Tuning a nanobody against an Agenet domain-containing protein

The nanobody in this study covers a patch of strands and loops on an Agenet domain-containing protein, where aromatic and aliphatic side chains lie among polar ones. Every structure and outcome here comes from computation, with nothing measured at the bench.

Target sequence: MHAPQEQPGPAEHTDATAWSPPEEETRPVFQPVEVRFEDGRWAVGRINAWWQAEDGRLWCRLRVMGDGSEARWLPYDPERVSLLPSHGL

Starting nanobody: QVQLVESGGGLVQSGDSLRLSCTASGRTSSIFRYGWYRQAPGKRRELVADIWYDGSTNYADSVKGRFTISRDNTKDTVYLQMNSLKPEDTAVYYCNALDLVTQTDYWGKGTQVTVSS

The predicted pose of the binder on its target:
């Protein structure tokens, strides 16, 4: 098994290309979520993959719906991202 | 705040079966994933199998077709059915649980499985 820490995490938005964990270590899902922003707004989103780094931190590939944005790998933040009931949307 | 207790280990002969159990207690409502890991002397701890909140499972290549992970949510218990055991399966087997909210991995104390030739 590849060491999951060989790639750095997201580059804090300074890199034009999105970082990704080793693909063989990711777990694809279809998980609807609610995303809360710092200003109190919220949006519907979808996690389409999970990954756990070697240090134990959980990462998710998150897309916020409604603005055409692409999915990005981010550390999972349970204070901002809540899982919604899912049935294979 | 989650405690995991393994049972079912022991000494068996090559070709035998064992079933390991792991019972979780405490705050179990946000457990996202259960896993079985093993560690043989002189080797790194390795994932054997896991079962995620959506019911999906994953297995190490070395145990595919021989081991089965399952869970009983009414008892907060996860099982590892180990068939066709080989001497190379000898290890301490650890139960693991990942809590989604705290992102904390909890570990049991382990149960020894020894497979003689």
């Amino acid at each position: 098994m590849h060491a999951p820490q060989e790639q750095p995490g997201p580059a804090e938005h300074t890199d034009a290309t999105a970082w990704s964990p080793p693909e063989e270590e990711t777990r694809p899902v279809f998980q609807p979520v609610e995303v809360r922003f710092e200003d109190g707004r919220w949006a519907v989103g979808r996690i389409n993959a999970w990954w756990q780094a070697e240090d134990g931190r959980l990462w998710c590939r998150l897309r916020v719906m409604g603005d055409g944005s692409e999915a990005r790998w981010l550390p999972y933040d349970p204070e901002r991202v809540s899982l919604l009931p899912s049935h294979g949307l | 705040q989650v405690q995991l207790v393994e049972s079912g280990g022991g000494l068996v002969q090559s070709g035998d079966s064992l079933r390991l159990s792991c019972t979780a207690s405490g705050r179990t409502s946000s457990i996202f994933r259960y896993g079985w890991y093993r560690q043989a002397p002189g080797k790194r701890r390795e994932l054997v199998a896991d079962i995620w909140y959506d019911g999906s499972t994953n297995y190490a290549d070395s145990v595919k077709g021989r081991f089965t992970i399952s869970r009983d949510n009414t008892k907060d218990t996860v099982y590892l059915q180990m068939n066709s055991l080989k001497p190379e399966d000898t290890a301490v087997y650890y139960c693991n649980a990942l809590d989604l909210v705290t992102q904390t991995d909890y570990w049991g104390k382990g149960t020894q499985v020894t497979v003689s030739s």

Residues are numbered sequentially along each chain, not by an antibody scheme. Each round changes the baseline, the best design so far, which carries on unless a variant beats it. The changes fall in the nanobody's binding loops, CDR1 to CDR3.

Round 1. Does Y53→F in CDR2 compromise predicted binding?

Result: Yes, severely. The tyrosine hydrogen-bonds to target Q31 and W50, while the phenylalanine variant cannot be placed reliably. The missing hydroxyl is the likely cause.

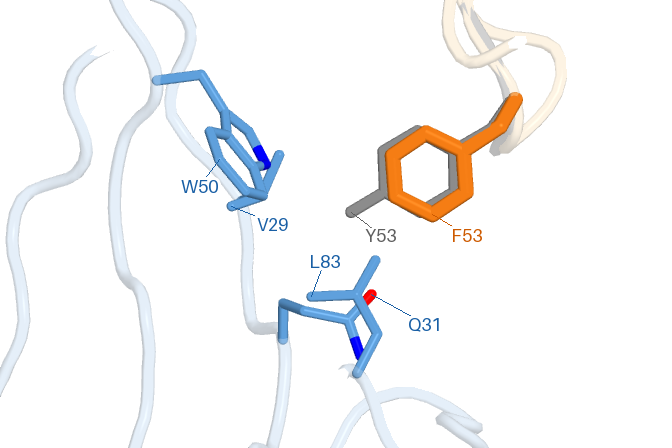
Y53→F overlaid on the baseline pose, with the old side chain gray, the new one orange, and target V29, Q31, W50 and L83 blue. Here and below, any dashes link polar atoms that lie close in one sampled model; the description keeps to bonds found in a majority of the models.

Round 2. With D105→N in CDR3, would the modelled nanobody hold on more firmly?

Result: No, about as firmly as before. Asparagine keeps the hydrogen bond to target Q52 and adds one to the target backbone at G56. However, binder Q103 lets go of target L58 and Y76, perhaps cancelling the gain.

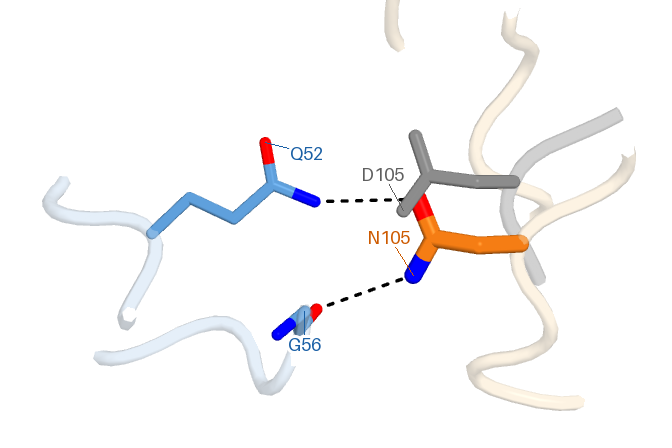
D105→N beside target Q52 and G56.

Round 3. Is the nanobody predicted to bind worse after D54→Y in CDR2?

Result: Yes, far worse. The aspartate only grazes target V29, and tyrosine leaves the binding mode uncertain. A bulky ring may not fit here.

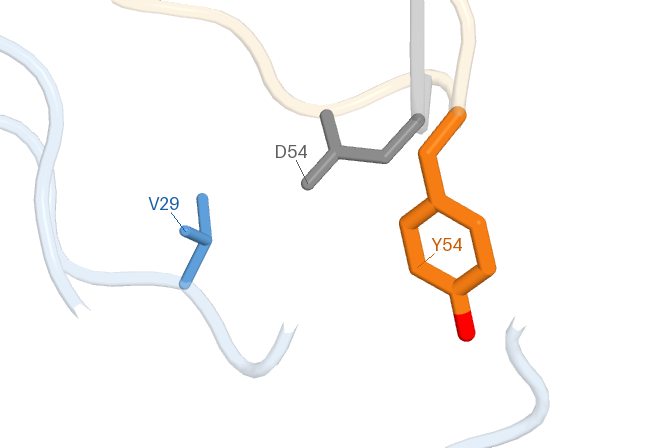
D54→Y overlaid on the baseline pose near target V29.

Round 4. With S30→N and F32→L in CDR1 and S56→T in CDR2, would predicted binding stay the same?

Result: No, it rises greatly, and all three join the baseline. Binder position 30 makes no lasting contact either way, and L32 rests on target W50 and L58 as phenylalanine did. Position 56 trades a hydrogen bond to target R27 for packing against target V29, which suits threonine's extra methyl group.

Binder W52 and D54 also settle against V29, and binder Y53 against target L83, while some polar links disappear, including binder D50's salt bridge to target R27. Better nonpolar packing may explain the gain, but no single change can claim it.

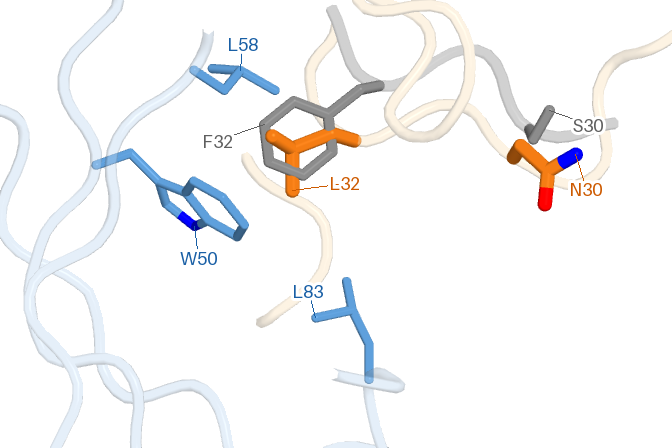
F32→L and S30→N with target W50, L58 and L83.

Round 5. Does Y53→Q compromise modelled binding?

Result: Yes, badly. Tyrosine lies against target Q31 and L83, which glutamine hardly reaches. Together with round 1, this suggests that the site needs both ring and hydroxyl.

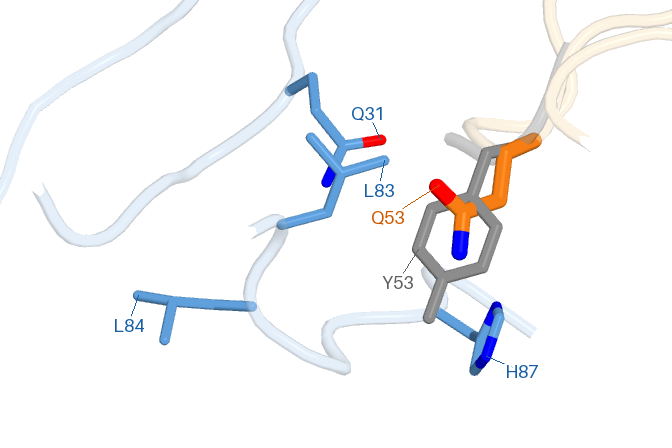
Y53→Q with target Q31, L83, L84 and H87.

Round 6. Would L32→Y give a firmer predicted hold?

Result: No, a much weaker one. Leucine nestles against target W50 and L58, but tyrosine yields no dependable complex. Since phenylalanine fits in the starting design, the trouble may be the added hydroxyl, or a ring in the repacked interface.

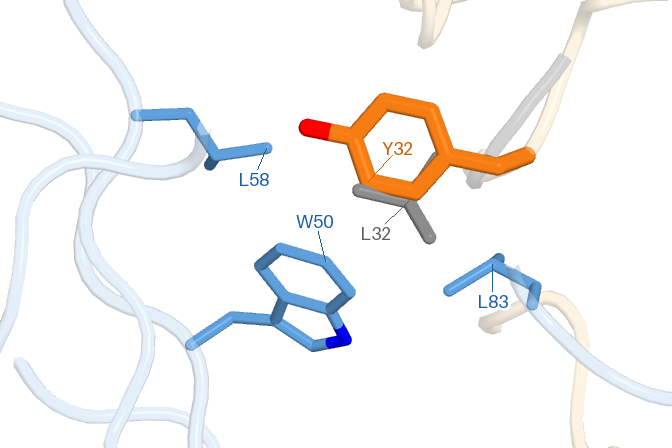
L32→Y with target W50, L58 and L83.

Round 7. Is the current baseline expected to bind worse after D105→N?

Result: No, it is predicted to bind better, and N105 is kept. The hydrogen bond to target Q52 remains, and binder Q103 adds another to it through its backbone, though binder L32 loses touch with target L58. Unlike in round 2, Q103 holds on to L58, which may be why the same change now helps.

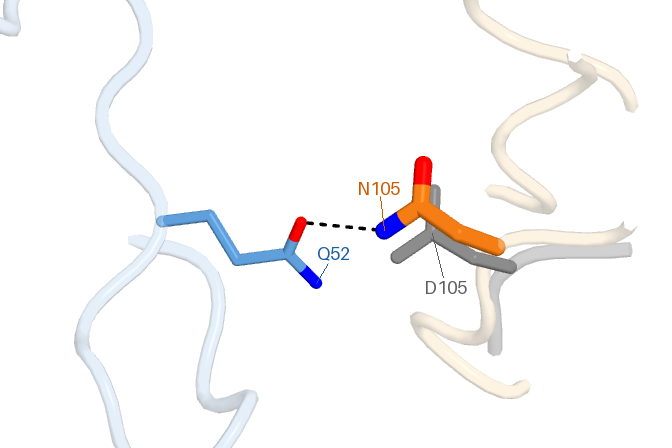
D105→N beside target Q52.

Round 8. If W52→L in CDR2 and L100→M and Q103→S in CDR3 were the only differences, would computed binding stay the same?

Result: No, it falls sharply. In the baseline, W52 covers target R27, V29 and W50, L100 meets target W50, Y76 and L83, and Q103 bonds to target Q52 and L58. The variant has no trustworthy placement, and the blame cannot be divided.

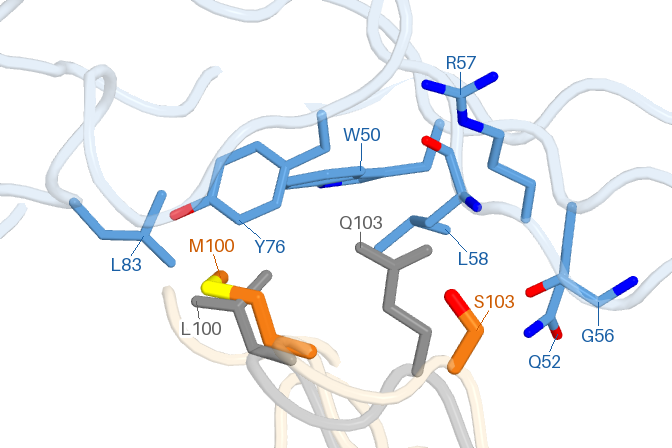
L100→M and Q103→S overlaid on the baseline pose near target W50, Q52, L58, Y76 and L83.

Round 9. Do D54→N, T56→L and Q103→S compromise predicted binding?

Result: Yes, heavily. Binder D54 now lies along target V29, F30 and Q31, with binder T56 also against V29, and no clear arrangement emerges for the variant. Serine may be too short to replace glutamine at target L58, but that change is not isolated.

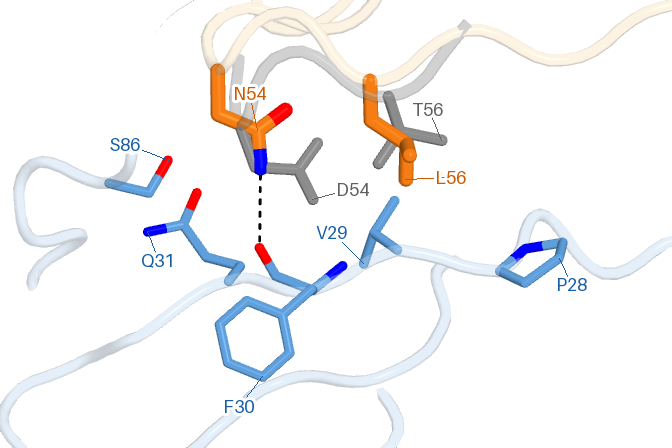
D54→N and T56→L with target P28, V29, F30, Q31 and S86.

Round 10. Would D54→S alone tighten the modelled grip?

Result: No, it loosens it. Serine preserves the hydrogen bond to the target's F30 backbone but no longer packs against V29 or F30. Despite new contacts elsewhere, binder Y53 and L100 slip from target Q31 and W50, respectively. Lost packing seems to outweigh the additions.

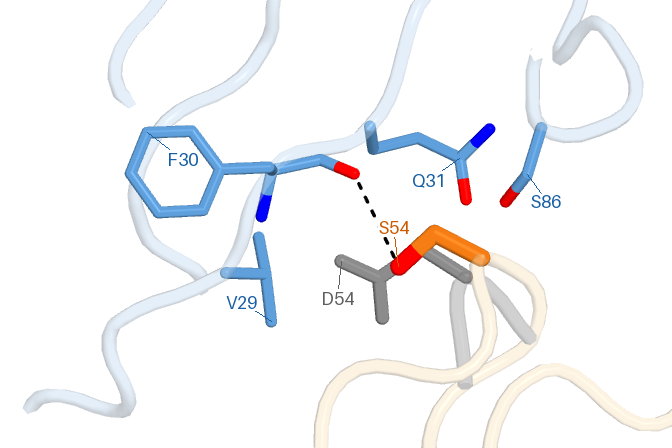
D54→S with target V29, F30, Q31 and S86.

Round 11. Is predicted binding worse after Y53→L, D54→A and L100→V?

Result: Yes, much worse. Leucine keeps target L83 but loses Q31, and alanine gives up target V29 and F30. Valine retains the partners of L100, so suspicion falls on the CDR2 changes, without proof.

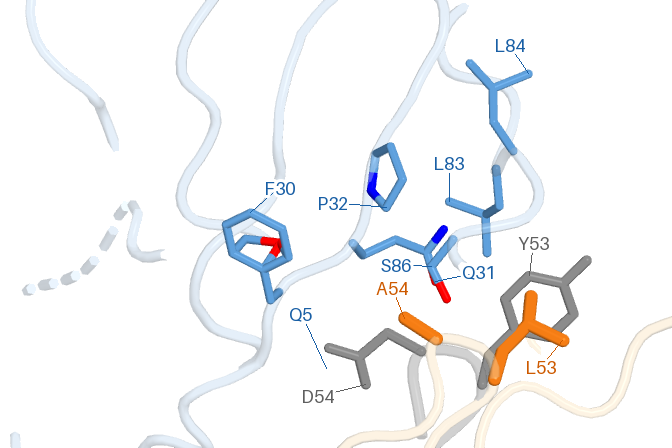
D54→A and Y53→L with target F30, Q31, L83 and S86.

Round 12. With Y53→V, D54→G and L100→V, would computed binding stay level?

Result: No, it drops steeply, and the nanobody's position becomes uncertain. All three side chains shrink, plausibly removing packing around target V29, Q31 and L83, and glycine may also loosen the loop.

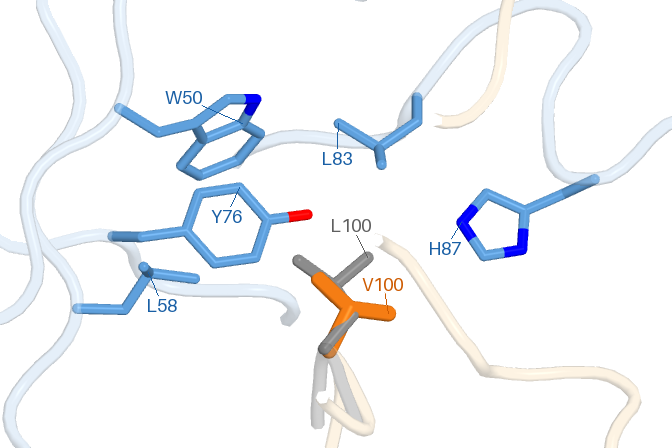
L100→V with target W50, L58, Y76, L83 and H87.

Round 13. Do W52→D, Y53→I and L100→F compromise expected binding?

Result: Yes, severely, with no convincing complex to inspect. CDR2 loses the rings that cover target R27, V29, Q31, W50 and L83. That is a plausible cause, though the phenylalanine could contribute too.

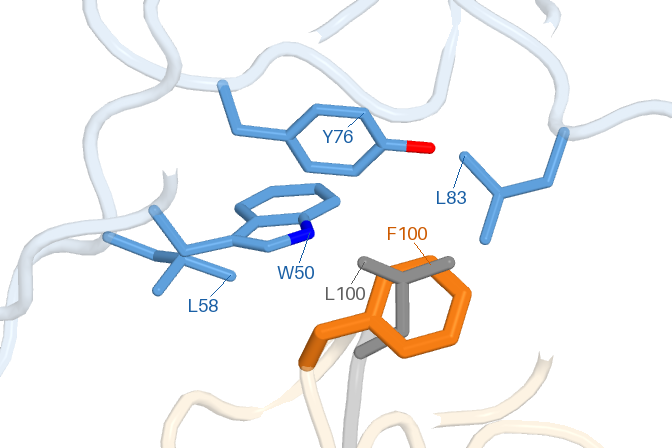
L100→F overlaid on the baseline pose near target W50, L58, Y76 and L83.

Round 14. Would L100→R make the modelled nanobody hold more firmly?

Result: Yes, and R100 enters the baseline. Arginine gives up leucine's contact with target W50 but still lies against Y76 and L83, and it adds a hydrogen bond to Y76. Its hydrocarbon stem probably stands in for leucine while its tip supplies the polar link.

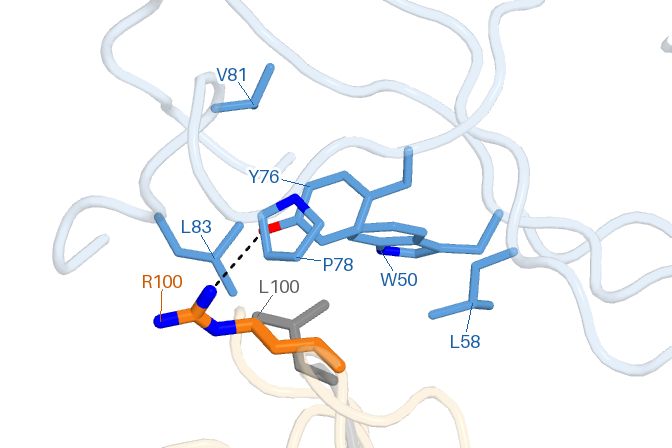
L100→R with target W50, L58, Y76, P78, V81 and L83.

Round 15. Is the nanobody predicted to bind worse after Q103→W?

Result: Yes, far worse. Glutamine leans on target L58 and hydrogen-bonds to the target backbone at L58 and Y76. The tryptophan variant finds no reliable fit, perhaps because its large ring cannot mimic a slim amide that both donates and accepts hydrogen bonds.

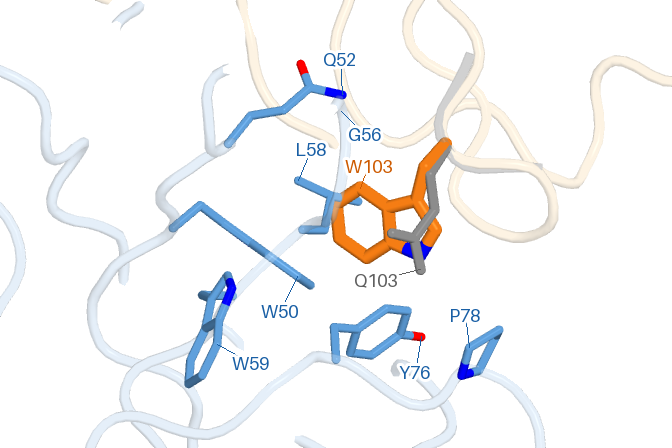
Q103→W overlaid on the baseline pose near target Q52, L58 and Y76.

Round 16. If R100→G were the only difference, would predicted binding remain the same?

Result: No, it decreases. Glycine merely brushes target L58, Y76 and P78, losing arginine's hydrogen bond and packing. The position appears to reward a side chain with reach.

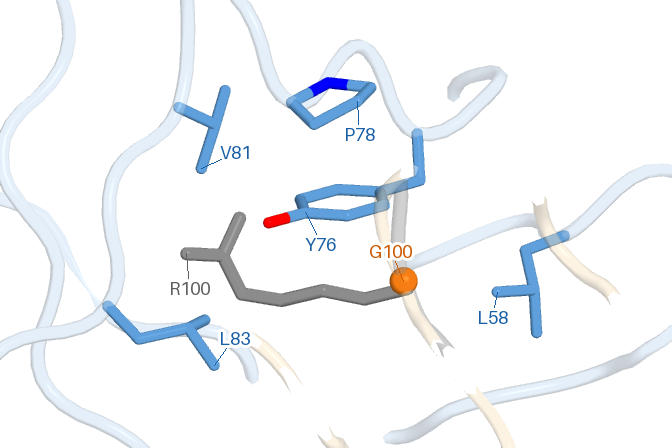
R100→G with target L58, Y76, P78, V81 and L83.

The best design overall is the baseline from round 14, carrying S30→N, F32→L, S56→T, L100→R and D105→N. It is predicted to bind far better than the start, and its interface is modelled with confidence.

Final nanobody: QVQLVESGGGLVQSGDSLRLSCTASGRTSNILRYGWYRQAPGKRRELVADIWYDGTTNYADSVKGRFTISRDNTKDTVYLQMNSLKPEDTAVYYCNALDRVTQTNYWGKGTQVTVSS

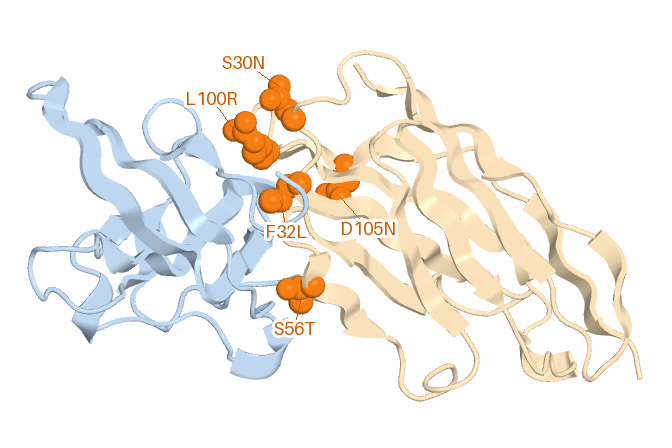
The final complex, with the target pale blue, the binder pale orange and side chains that differ from the start as orange spheres.

So what does this target want? In CDR2, the predictions favor tryptophan at 52 across target R27, V29 and W50, tyrosine at 53 against target Q31 and L83, and aspartate at 54 along target V29 to Q31. Compact packing from binder L32 on target W50 and binder T56 on target V29 completes that side. The evidence is firmest for Y53 and D54, since positions 52 and 56 change only in combinations.

In CDR3, they favor side chains that can hydrogen-bond: a long arginine at 100 against target Y76 and L83, glutamine at 103 reaching the target backbone, and asparagine at 105 facing target Q52, a benefit that depends on the surrounding design. They argue against stripping the ring or hydroxyl from binder Y53, swapping D54 for serine or tyrosine, putting tyrosine at 32 or tryptophan at 103, and leaving position 100 without a side chain.